# An antibody Fv against the LTD domain of IFD-1

The binder covers a patch made mostly of loops, rich in histidines and charged side chains, on the LTD domain of the *Caenorhabditis elegans* intermediate filament protein IFD-1. All structures here are computed, so every effect on binding is a prediction rather than a measurement.

Target: NTQQFRSYGKGDVKIIEHKDESIVIENSNSYKSKDLSNWKINHYVNGALTGTFILPVATHIHPHEKISIHSLKSPNLMDDIVATQIYSFDFSKNTKTVLLDDVDDEVGWYAHVSYSH

Starting design: VH: QVQLVESGGGVVRPGRSLRLSCAASGFTFRVLGSNWVRQAPGKGLEWVAYILYSDNRKYYRDSVKGRFTISRDDSKNTLYLQMNSLRTEDTAVYYCARRVRSVSDGGVIAQEDVVWGLGTTVTVSS VL: DIVMTQSPLSLSVTPGEPASISCRSSQSDDDDDGTLYLDWYLQKPGHSPQLLIYLISNRASGVPDRFSGSGSGTEYTLKISRVEAEDVGVYYCMQEYDGPHTFGQGTKLEIK

Folding the sequences together gives this model.
């Protein structure tokens, strides 16, 4: 069995990490903040949508800031955000987490793929 | 309301060192980053140093690069400024300022704030 | 470094009248999909600074709605719709750039 991580992103705001029960979003811009109000995270397990989380109004991501978003299964209250509509970011399965902007255009995604042959 | 308290200021001769501390109590907000800001007598605010909490990036104003070091100890919830090779132009009240964000819990509006300490005075004179 | 230039540096206002303070940055945010991180602070006499506005236009908690911020590009403005005696102090804009952060020179507001 083989496992791989794949990702895609356009622009300065991307999912950069899928770790434990969290994802990490980064703004790579050196001096401009981005308004993430009503941006969305869709989580898929084996191709099926399992949850959608909508980022709160007035959420901003500042230059070089990393925002950690945790699932309900293992919340970390010291992190920025708990995704109350996503029970688990389960690494043991084929998963894809998609970041959408406030008009539902895809900004990027991060996928964990387990190959069985 | 949570307060930041600076300590470690004093009167020293040029060329000496001081270490400033900024301790926080009762904090429940996520910290985005912390600044040291100084104000010379009768003057405006002057940024000194910054540490970004997400990846520990550190930035310094040019006049203190190589002499001052910002650091943090998360186990003590304390920010530090190590000041070496002090000069008379470093004389000021030093404030710590902590940028925080309220923790979102499922669609609650995220709010930012900057919490300032009360200041500690550093005087560098012969 | 981004230089922040405030005007006016001193302002004397009749109570109940509006006030406006501008802040010009040496760096433009033209044709971008983000915003310059710009704050406004008030330092009342004898006190530590306090945040009024963060990220151009967001009022900090407890700040009265007579305070508003706006701007883009190189020009940013703090407005007070009706000045009150408690508004006396020195106002600073500040930007947080990837490198050095910078304050404007300050604007002293006094009651006439």
């Amino acid at each position: 069995n083989t496992q791989q991580f794949r990702s895609y992103g356009k622009g300065d705001v991307k999912i950069i990490e899928h770790k434990d029960e969290s994802i990490v979003i980064e703004n790579s811009n050196s001096y401009k903040s981005k308004d993430l109000s009503n941006w969305k995270i869709n989580h898929y397990v084996n191709g099926a949508l399992t949850g959608t989380f909508i980022l709160p109004v007035a959420t901003h991501i500042h230059p070089h800031e990393k925002i950690s978003i945790h699932s309900l299964k293992s919340p970390n209250l010291m992190d920025d955000i708990v995704a109350t509509q996503i029970y688990s970011f389960d690494f043991s399965k084929n998963t894809k987490t998609v970041l959408l902007d406030d008009v539902d255009d895809e900004v990027g995604w991060y996928a964990h793929v387990s190959y069985s042959h | 309301q949570v307060q930041l308290v600076e300590s470690g200021g004093g009167v020293v001769r040029p060329g000496r060192s001081l270490r400033l501390s900024c301790a926080a109590s009762g904090f429940t907000f996520r910290v985005l980053g912390s600044n040291w800001v100084r104000q010379a007598p009768g003057k405006g605010l002057e940024w000194v140093a910054y540490i970004l909490y997400s990846d520990n990036r550190k930035y310094y104003r040019d006049s203190v690069k190589g002499r001052f070091t910002i650091s943090r100890d998360d186990s003590k919830n304390t920010l530090y400024l190590q000041m070496n090779s002090l000069r008379t132009e470093d004389t000021a009240v030093y404030y710590c300022a902590r940028r925080v964000r309220s923790v979102s819990d499922g669609g609650v509006i995220a709010q930012e704030d900057v919490v300032w300490g009360l200041g500690t005075t550093v005087t560098v004179s012969s | 470094d981004i230089v922040m230039t405030q005007s006016p540096l001193s302002l004397s206002v009749t109570p109940g009248e509006p006030a406006s303070i501008s802040c010009r940055s040496s760096q433009s945010d033209d044709d971008d999909d983000g915003t310059l991180y710009l704050d406004w602070y008030l330092q009342k006499p004898g006190h530590s600074p306090q945040l009024l506005i963060y990220l151009i236009s967001n009022r900090a908690s407890g700040v009265p709605d007579r305070f508003s911020g706006s701007g883009s590009g190189t020009e940013y403005t703090l407005k007070i719709s009706r000045v009150e005696a408690e508004d006396v102090g020195v106002y600073y804009c500040m930007q947080e750039y990837d490198g050095p952060h910078t304050f404007g020179q300050g604007t002293k507001l006094e009651i006439k």

Numbering is sequential along each chain. Binder residues are marked VH or VL, and unmarked residues belong to the target. Initially, VH Arg30 and VH Arg101 form salt bridges with Glu65, VH Glu112 hydrogen-bonds to His62, and the VL loops meet His64 and the stretch from Ser30 to Lys34.

1. What happens on changing VH Leu32 to Pro, VH Gly107 to Arg and VH Gln111 to Ser? The variant scores below the starting design, which stays. Originally VH Leu32 grazes His62 and Glu65, VH Gly107 grazes Pro56, and VH Gln111 has no stable contact. The variant cannot be placed reliably on the target, so contacts cannot explain the loss.

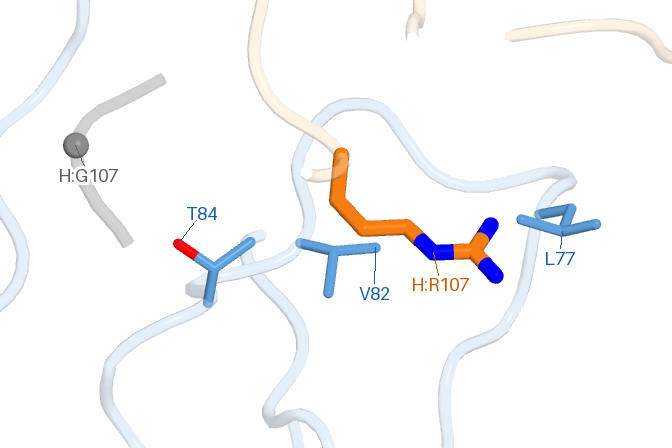
VH Gly107 (gray, old binder laid onto the new pose) to Arg (orange), with target Leu77, Val82 and Thr84 in blue. Each close-up shows one of several predicted models, with close polar atoms joined by dashes; some don't hold up in repeat predictions, and the text doesn't count them.

2. How do VH Glu112 to Asn, VL Asp29 to Tyr and VL Asp98 to Thr fare? They score far below the start. The original acids all touch the target: VH Glu112 hydrogen-bonds to His62, VL Asp98 bonds to Ser30 and His64, and VL Asp29 rests against Lys32. Disturbing these polar pairings may be costly, but the new pose is too uncertain to tell.

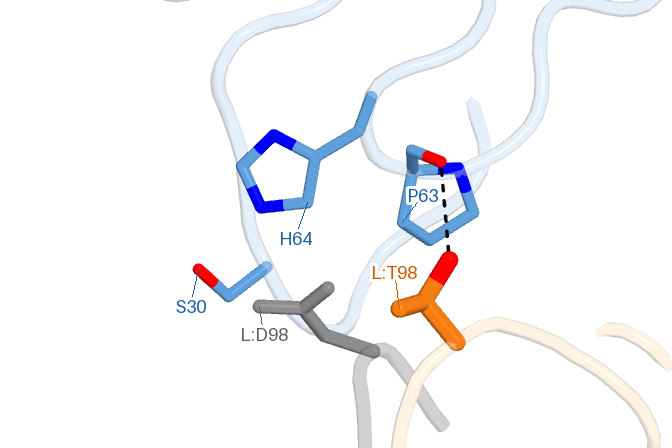
VL Asp98 to Thr, with target Ser30, Pro63 and His64.

3. What about VH Asp105 to Tyr, VL Ser28 to Glu, VL Gly34 to Ile and VL Tyr97 to Asn? This variant probably scores below the start and is dropped. VL Asn97 trades aromatic packing against Tyr31 for a hydrogen bond to its backbone. VL Ile34 now meets Tyr31 and VH Tyr105 reaches Val82, but the salt bridge from VL Asp33 to Lys34 disappears, perhaps offsetting those gains.

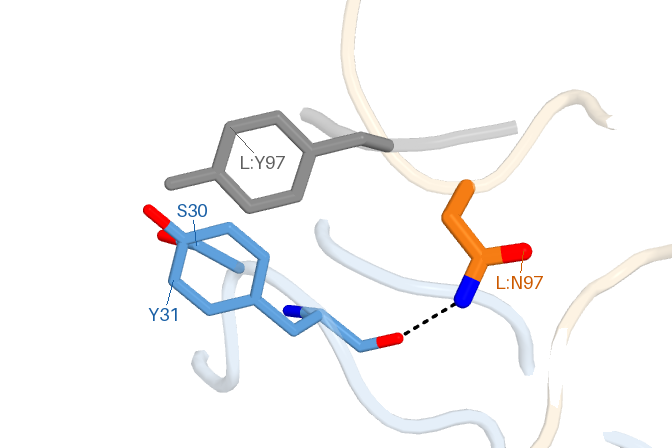
VL Tyr97 to Asn, with target Ser30 and Tyr31.

4. What follows from VH Phe29 to Tyr, VH Val108 to Arg and VH Ile109 to Glu? The variant is predicted to bind far more tightly and becomes the best design so far. Where VH Val108 only brushes Pro56, the long, polar arginine hydrogen-bonds to Asn38 and the backbones of Ile54 and Leu55, while its main chain pairs with Val57. The other substitutions add no contacts, making arginine the likeliest contributor, though it is not tested alone.

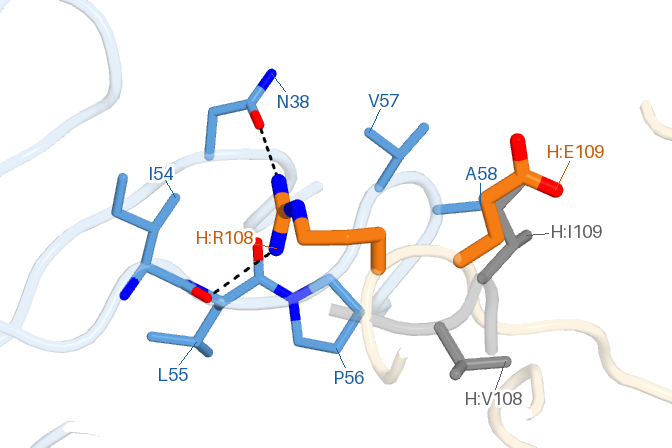
VH Val108 to Arg and VH Ile109 to Glu, with target Asn38 and Ile54 through Ala58.

5. On this new base, what do VH Ser54 to Asp, VL Tyr37 to Val and VL His101 to Gln do? Predicted binding is about the same, and they are not kept. VH Asp54 retains serine's hydrogen bond to the Lys66 backbone and also touches Glu65. VL Val37 keeps tyrosine's contact with His62 and adds Pro63. Meanwhile, VH Arg57 leaves His64 and VL Asp98 loses a bond to Ser30, so gains and losses may cancel.

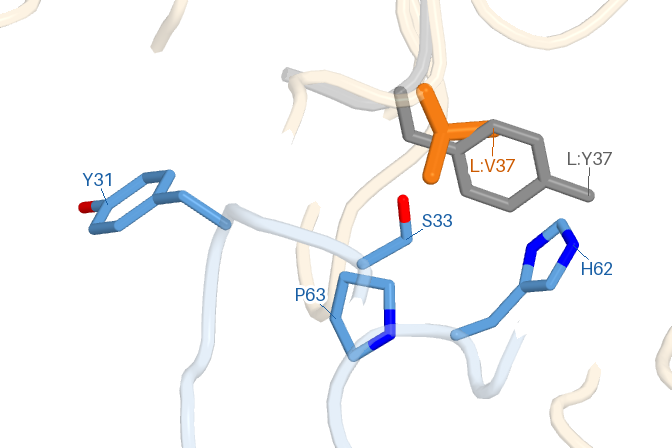
VL Tyr37 to Val, with target Tyr31, Ser33, His62 and Pro63.

6. What if VH Ser54 to Asp and VL Tyr37 to Val come with VH Gly107 to Arg and VL Tyr97 to Phe? The result scores far below variant 4. VL Phe97 still lies against Tyr31, but VL Val37 meets Pro63 without His62, and VH Arg107 merely skims Thr84 and Gln85. Neighboring VH Arg108 loses its backbone pairing with Val57, suggesting an unfavorable shift of CDR-H3.

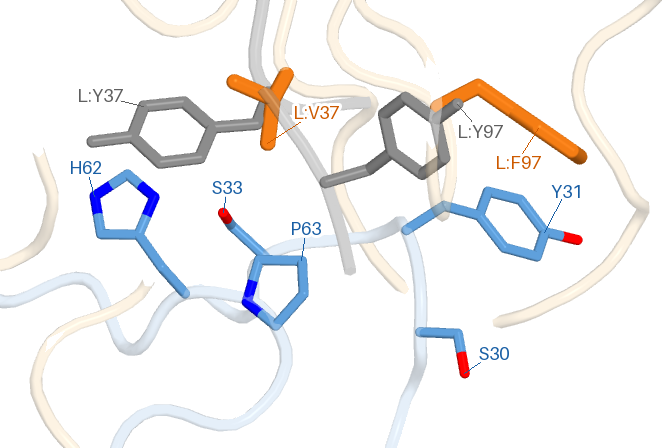
VL Tyr37 to Val and VL Tyr97 to Phe, with target Tyr31, His62 and Pro63.

7. How does a variant with VH Arg30 to Ser, VH Ser34 to Glu and VL Tyr37 to Val compare? It scores above variant 4 and replaces it. VH Ser30 exchanges a salt bridge with Asp80 for a hydrogen bond, while VH Glu34 makes no lasting contact. VL Val37 meets His62 and Pro63, and VH Leu32 and VH Arg99 also settle against His62. A closer fit around that histidine may explain the gain, though no single substitution can claim it.

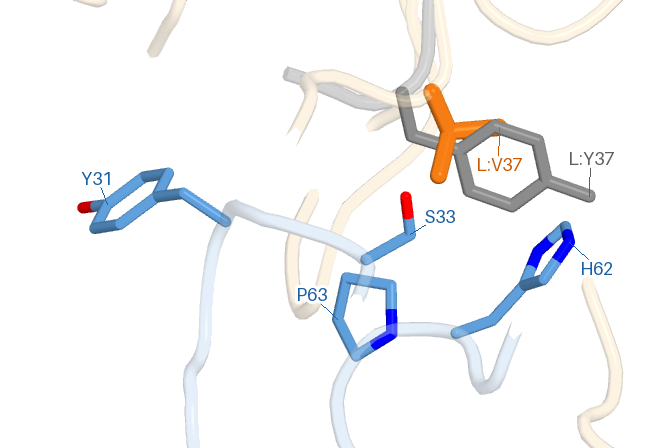
VL Tyr37 to Val, shown with target Tyr31, Ser33, His62 and Pro63.

8. What comes of VH Asn56 to Asp, VH Asp105 to Ala, VH Gly106 to Asp and VH Gly107 to Arg? The variant is predicted to bind slightly more tightly, and all four are carried forward. Of these, only VH Arg107 engages the target, replacing glycine's faint touch on Pro56 with a hydrogen bond to the Asp80 backbone and packing against Val82. VH Val103 also moves from Pro56 to Asp79. Since the same arginine appears in variants 1 and 6, any benefit seems to depend on its surroundings.

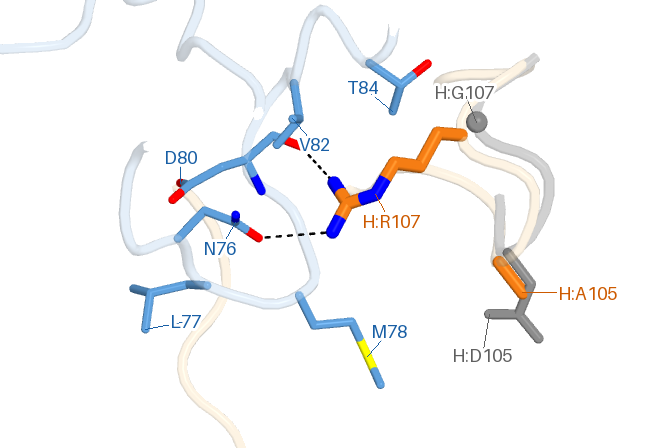
VH Gly107 to Arg and VH Asp105 to Ala, with target Met78, Asp80, Val82 and Thr84.

9. Where do VH Glu109 to Tyr, VH Ala110 to Ser and VL Asp98 to Glu leave the design? It scores below variant 8. VH Tyr109 makes firmer contact with Val57, and VH Ser110 keeps alanine's contacts. The longer VL Glu98 still hydrogen-bonds to Ser30 and His64 but gives up main-chain pairing with Ser30. That loss, or the release of Asp79 by VH Val103, may be responsible.

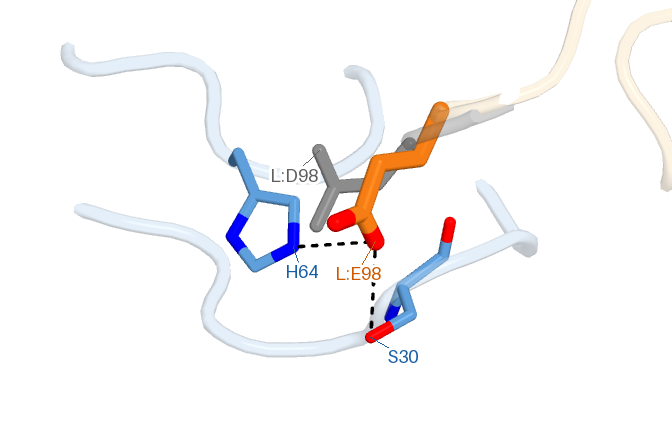
VL Asp98 to Glu, with target Ser30 and His64.

10. What is the effect of VH Val103 to Ser, VH Ala110 to Ser and VL Thr35 to Glu? The variant is predicted to bind far more weakly than the best design so far. VH Ser110 and VL Glu35 preserve the backbone bonds to Val57 and Ser33, respectively. VH Ser103, however, loses valine's packing and backbone bond with Asp79, and VH Arg107 lets go of Asp80 and Val82. Branched valine may help hold this loop in place.

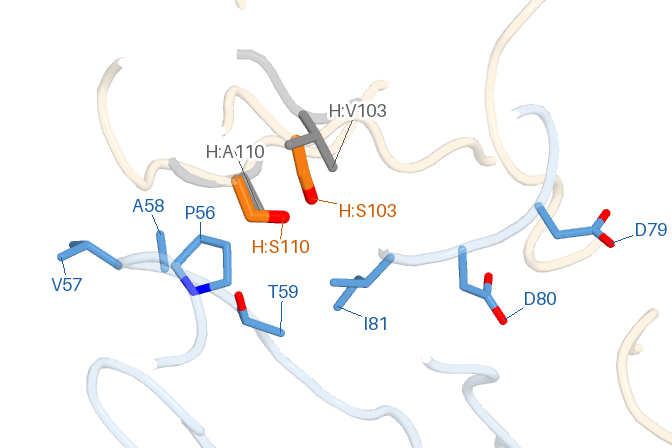
VH Ala110 to Ser and VH Val103 to Ser, with target Pro56 through Thr59 and Asp79 through Ile81.

11. How does the design respond to VH Thr28 to Asn, VH Asp55 to Glu, VH Ser102 to His and VH Ala110 to Ile? It scores about level with variant 8, which stays. The larger VH Ile110 extends its packing from Thr59 to Pro56, Ala58 and Ile81. VH Glu55 gains a salt bridge with Lys66 but remains near the like-charged Glu26. The contacts do not explain why these additions bring no gain.

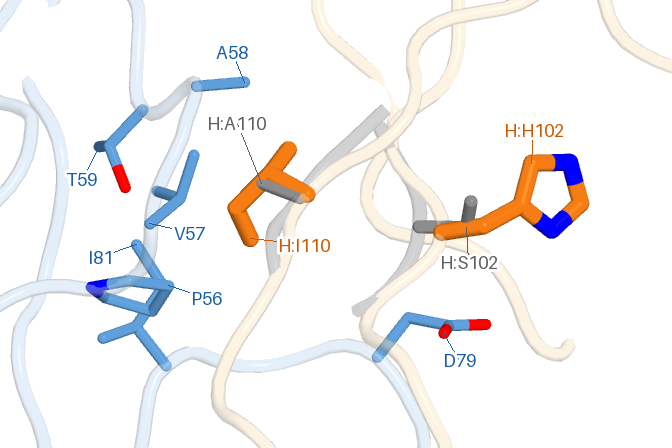
VH Ala110 to Ile and VH Ser102 to His, with target Pro56 through Thr59, Asp79 and Ile81.

12. What results from VH Ser54 to Asp, VH Glu109 to Tyr and VH Gln111 to Ala? Predicted binding is essentially unchanged, so none is kept. VH Asp54 loses serine's bond to the Lys66 backbone, while VH Tyr109 leans on Val57 and VH Thr28 gains hydrogen bonding with Asp79. The exchange appears roughly even.

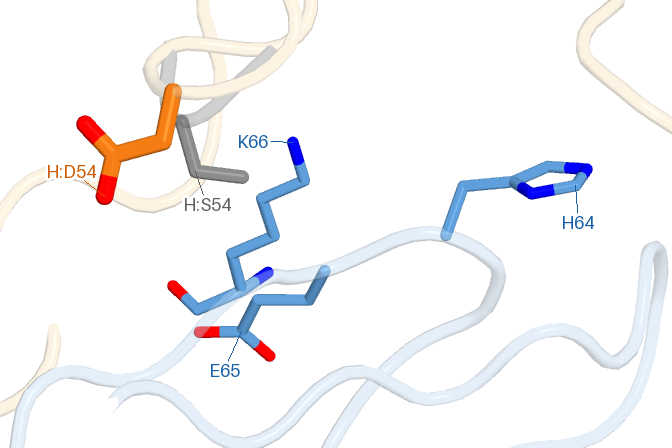
VH Ser54 to Asp, with target His64, Glu65 and Lys66.

13. How about VH Ser54 to Glu, VH Ser102 to Arg and VH Val103 to Gln? This combination is predicted to bind more weakly than variant 8. VH Gln103 maintains valine's contacts with Asp79, which VH Arg102 hardly reaches despite its opposite charge. VH Glu54 touches Lys66 without the backbone hydrogen bond, and VL Val37 slips off Pro63. Either loss may contribute.

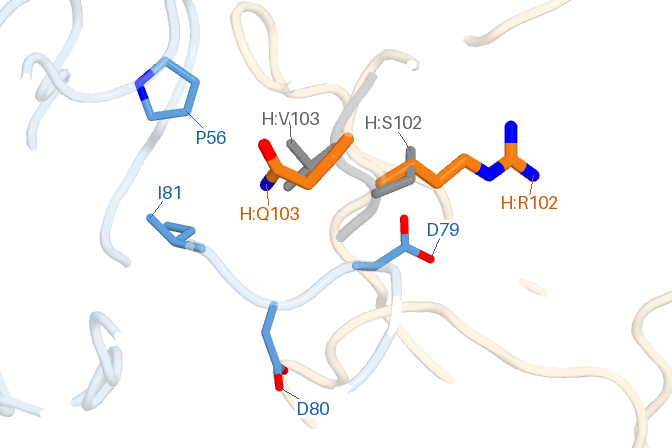
VH Val103 to Gln and VH Ser102 to Arg, with target Pro56 and Asp79 through Ile81.

14. What do VH Ser54 to Asp, VH Arg57 to Tyr and VL Tyr97 to Phe produce? The variant probably scores below the best design so far and is not adopted. VH Tyr57 adds a hydrogen bond to His64, and VL Phe97 stays against Tyr31. However, VH Asp54 disengages from Lys66, VH Leu32 leaves His62, and VH Val103 loses its bond to Asp79, which together may outweigh the addition.

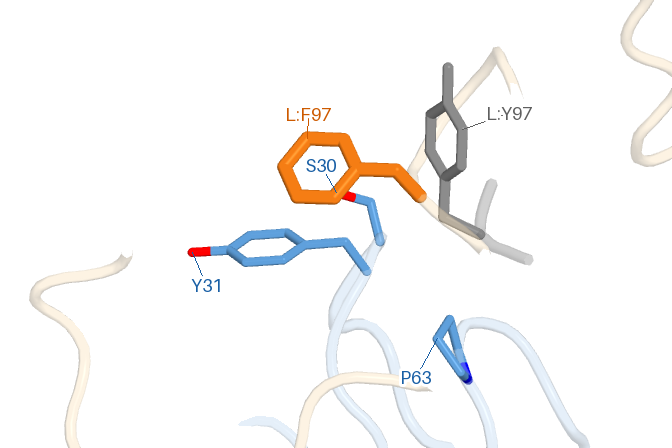
VL Tyr97 to Phe, with target Ser30, Tyr31 and Pro63.

The best design overall is variant 8, which also carries the substitutions of variants 4 and 7. It has a confidently modeled interface and is predicted to bind far more tightly than the start.

Final design: VH: QVQLVESGGGVVRPGRSLRLSCAASGFTYSVLGENWVRQAPGKGLEWVAYILYSDDRKYYRDSVKGRFTISRDDSKNTLYLQMNSLRTEDTAVYYCARRVRSVSADRREAQEDVVWGLGTTVTVSS VL: DIVMTQSPLSLSVTPGEPASISCRSSQSDDDDDGTLVLDWYLQKPGHSPQLLIYLISNRASGVPDRFSGSGSGTEYTLKISRVEAEDVGVYYCMQEYDGPHTFGQGTKLEIK

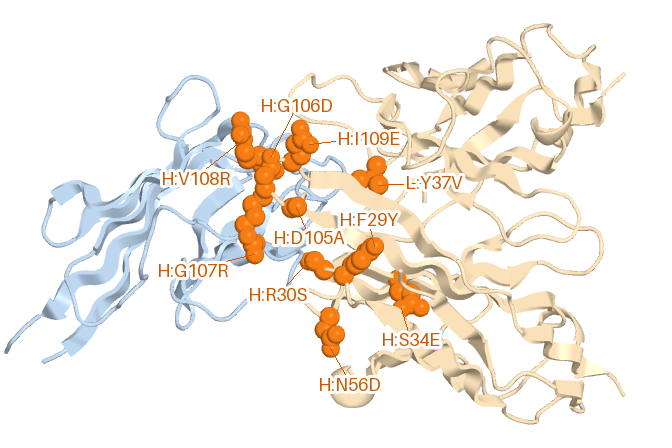
The final complex, with the target pale blue, the binder pale orange and side chains that differ from the start as orange spheres.

Because substitutions always come in groups, preferences at single positions are inferences. The predictions favor a CDR-H3 that hydrogen-bonds to the target's backbone: VH Arg108 and VH Ala110 at Val57 and, in a suitable loop, VH Arg107 at Asp80, with VH Val103 against Asp79. Around His62, they favor the aliphatic VH Leu32 and VL Val37 alongside the acidic VH Glu112. They also favor keeping the short acid VL Asp98 at Ser30 and His64, the aromatic VL Tyr97 on Tyr31, the small VH Ser54 at Lys66, and the salt bridges from VH Arg101 to Glu65 and VL Asp33 to Lys34.

The predictions argue against removing the acids that face the histidines, lengthening VL Asp98, or putting serine at VH positions 103 or 110. An acid at VH position 54 never accompanies a gain, and extra packing alone does not ensure tighter predicted binding.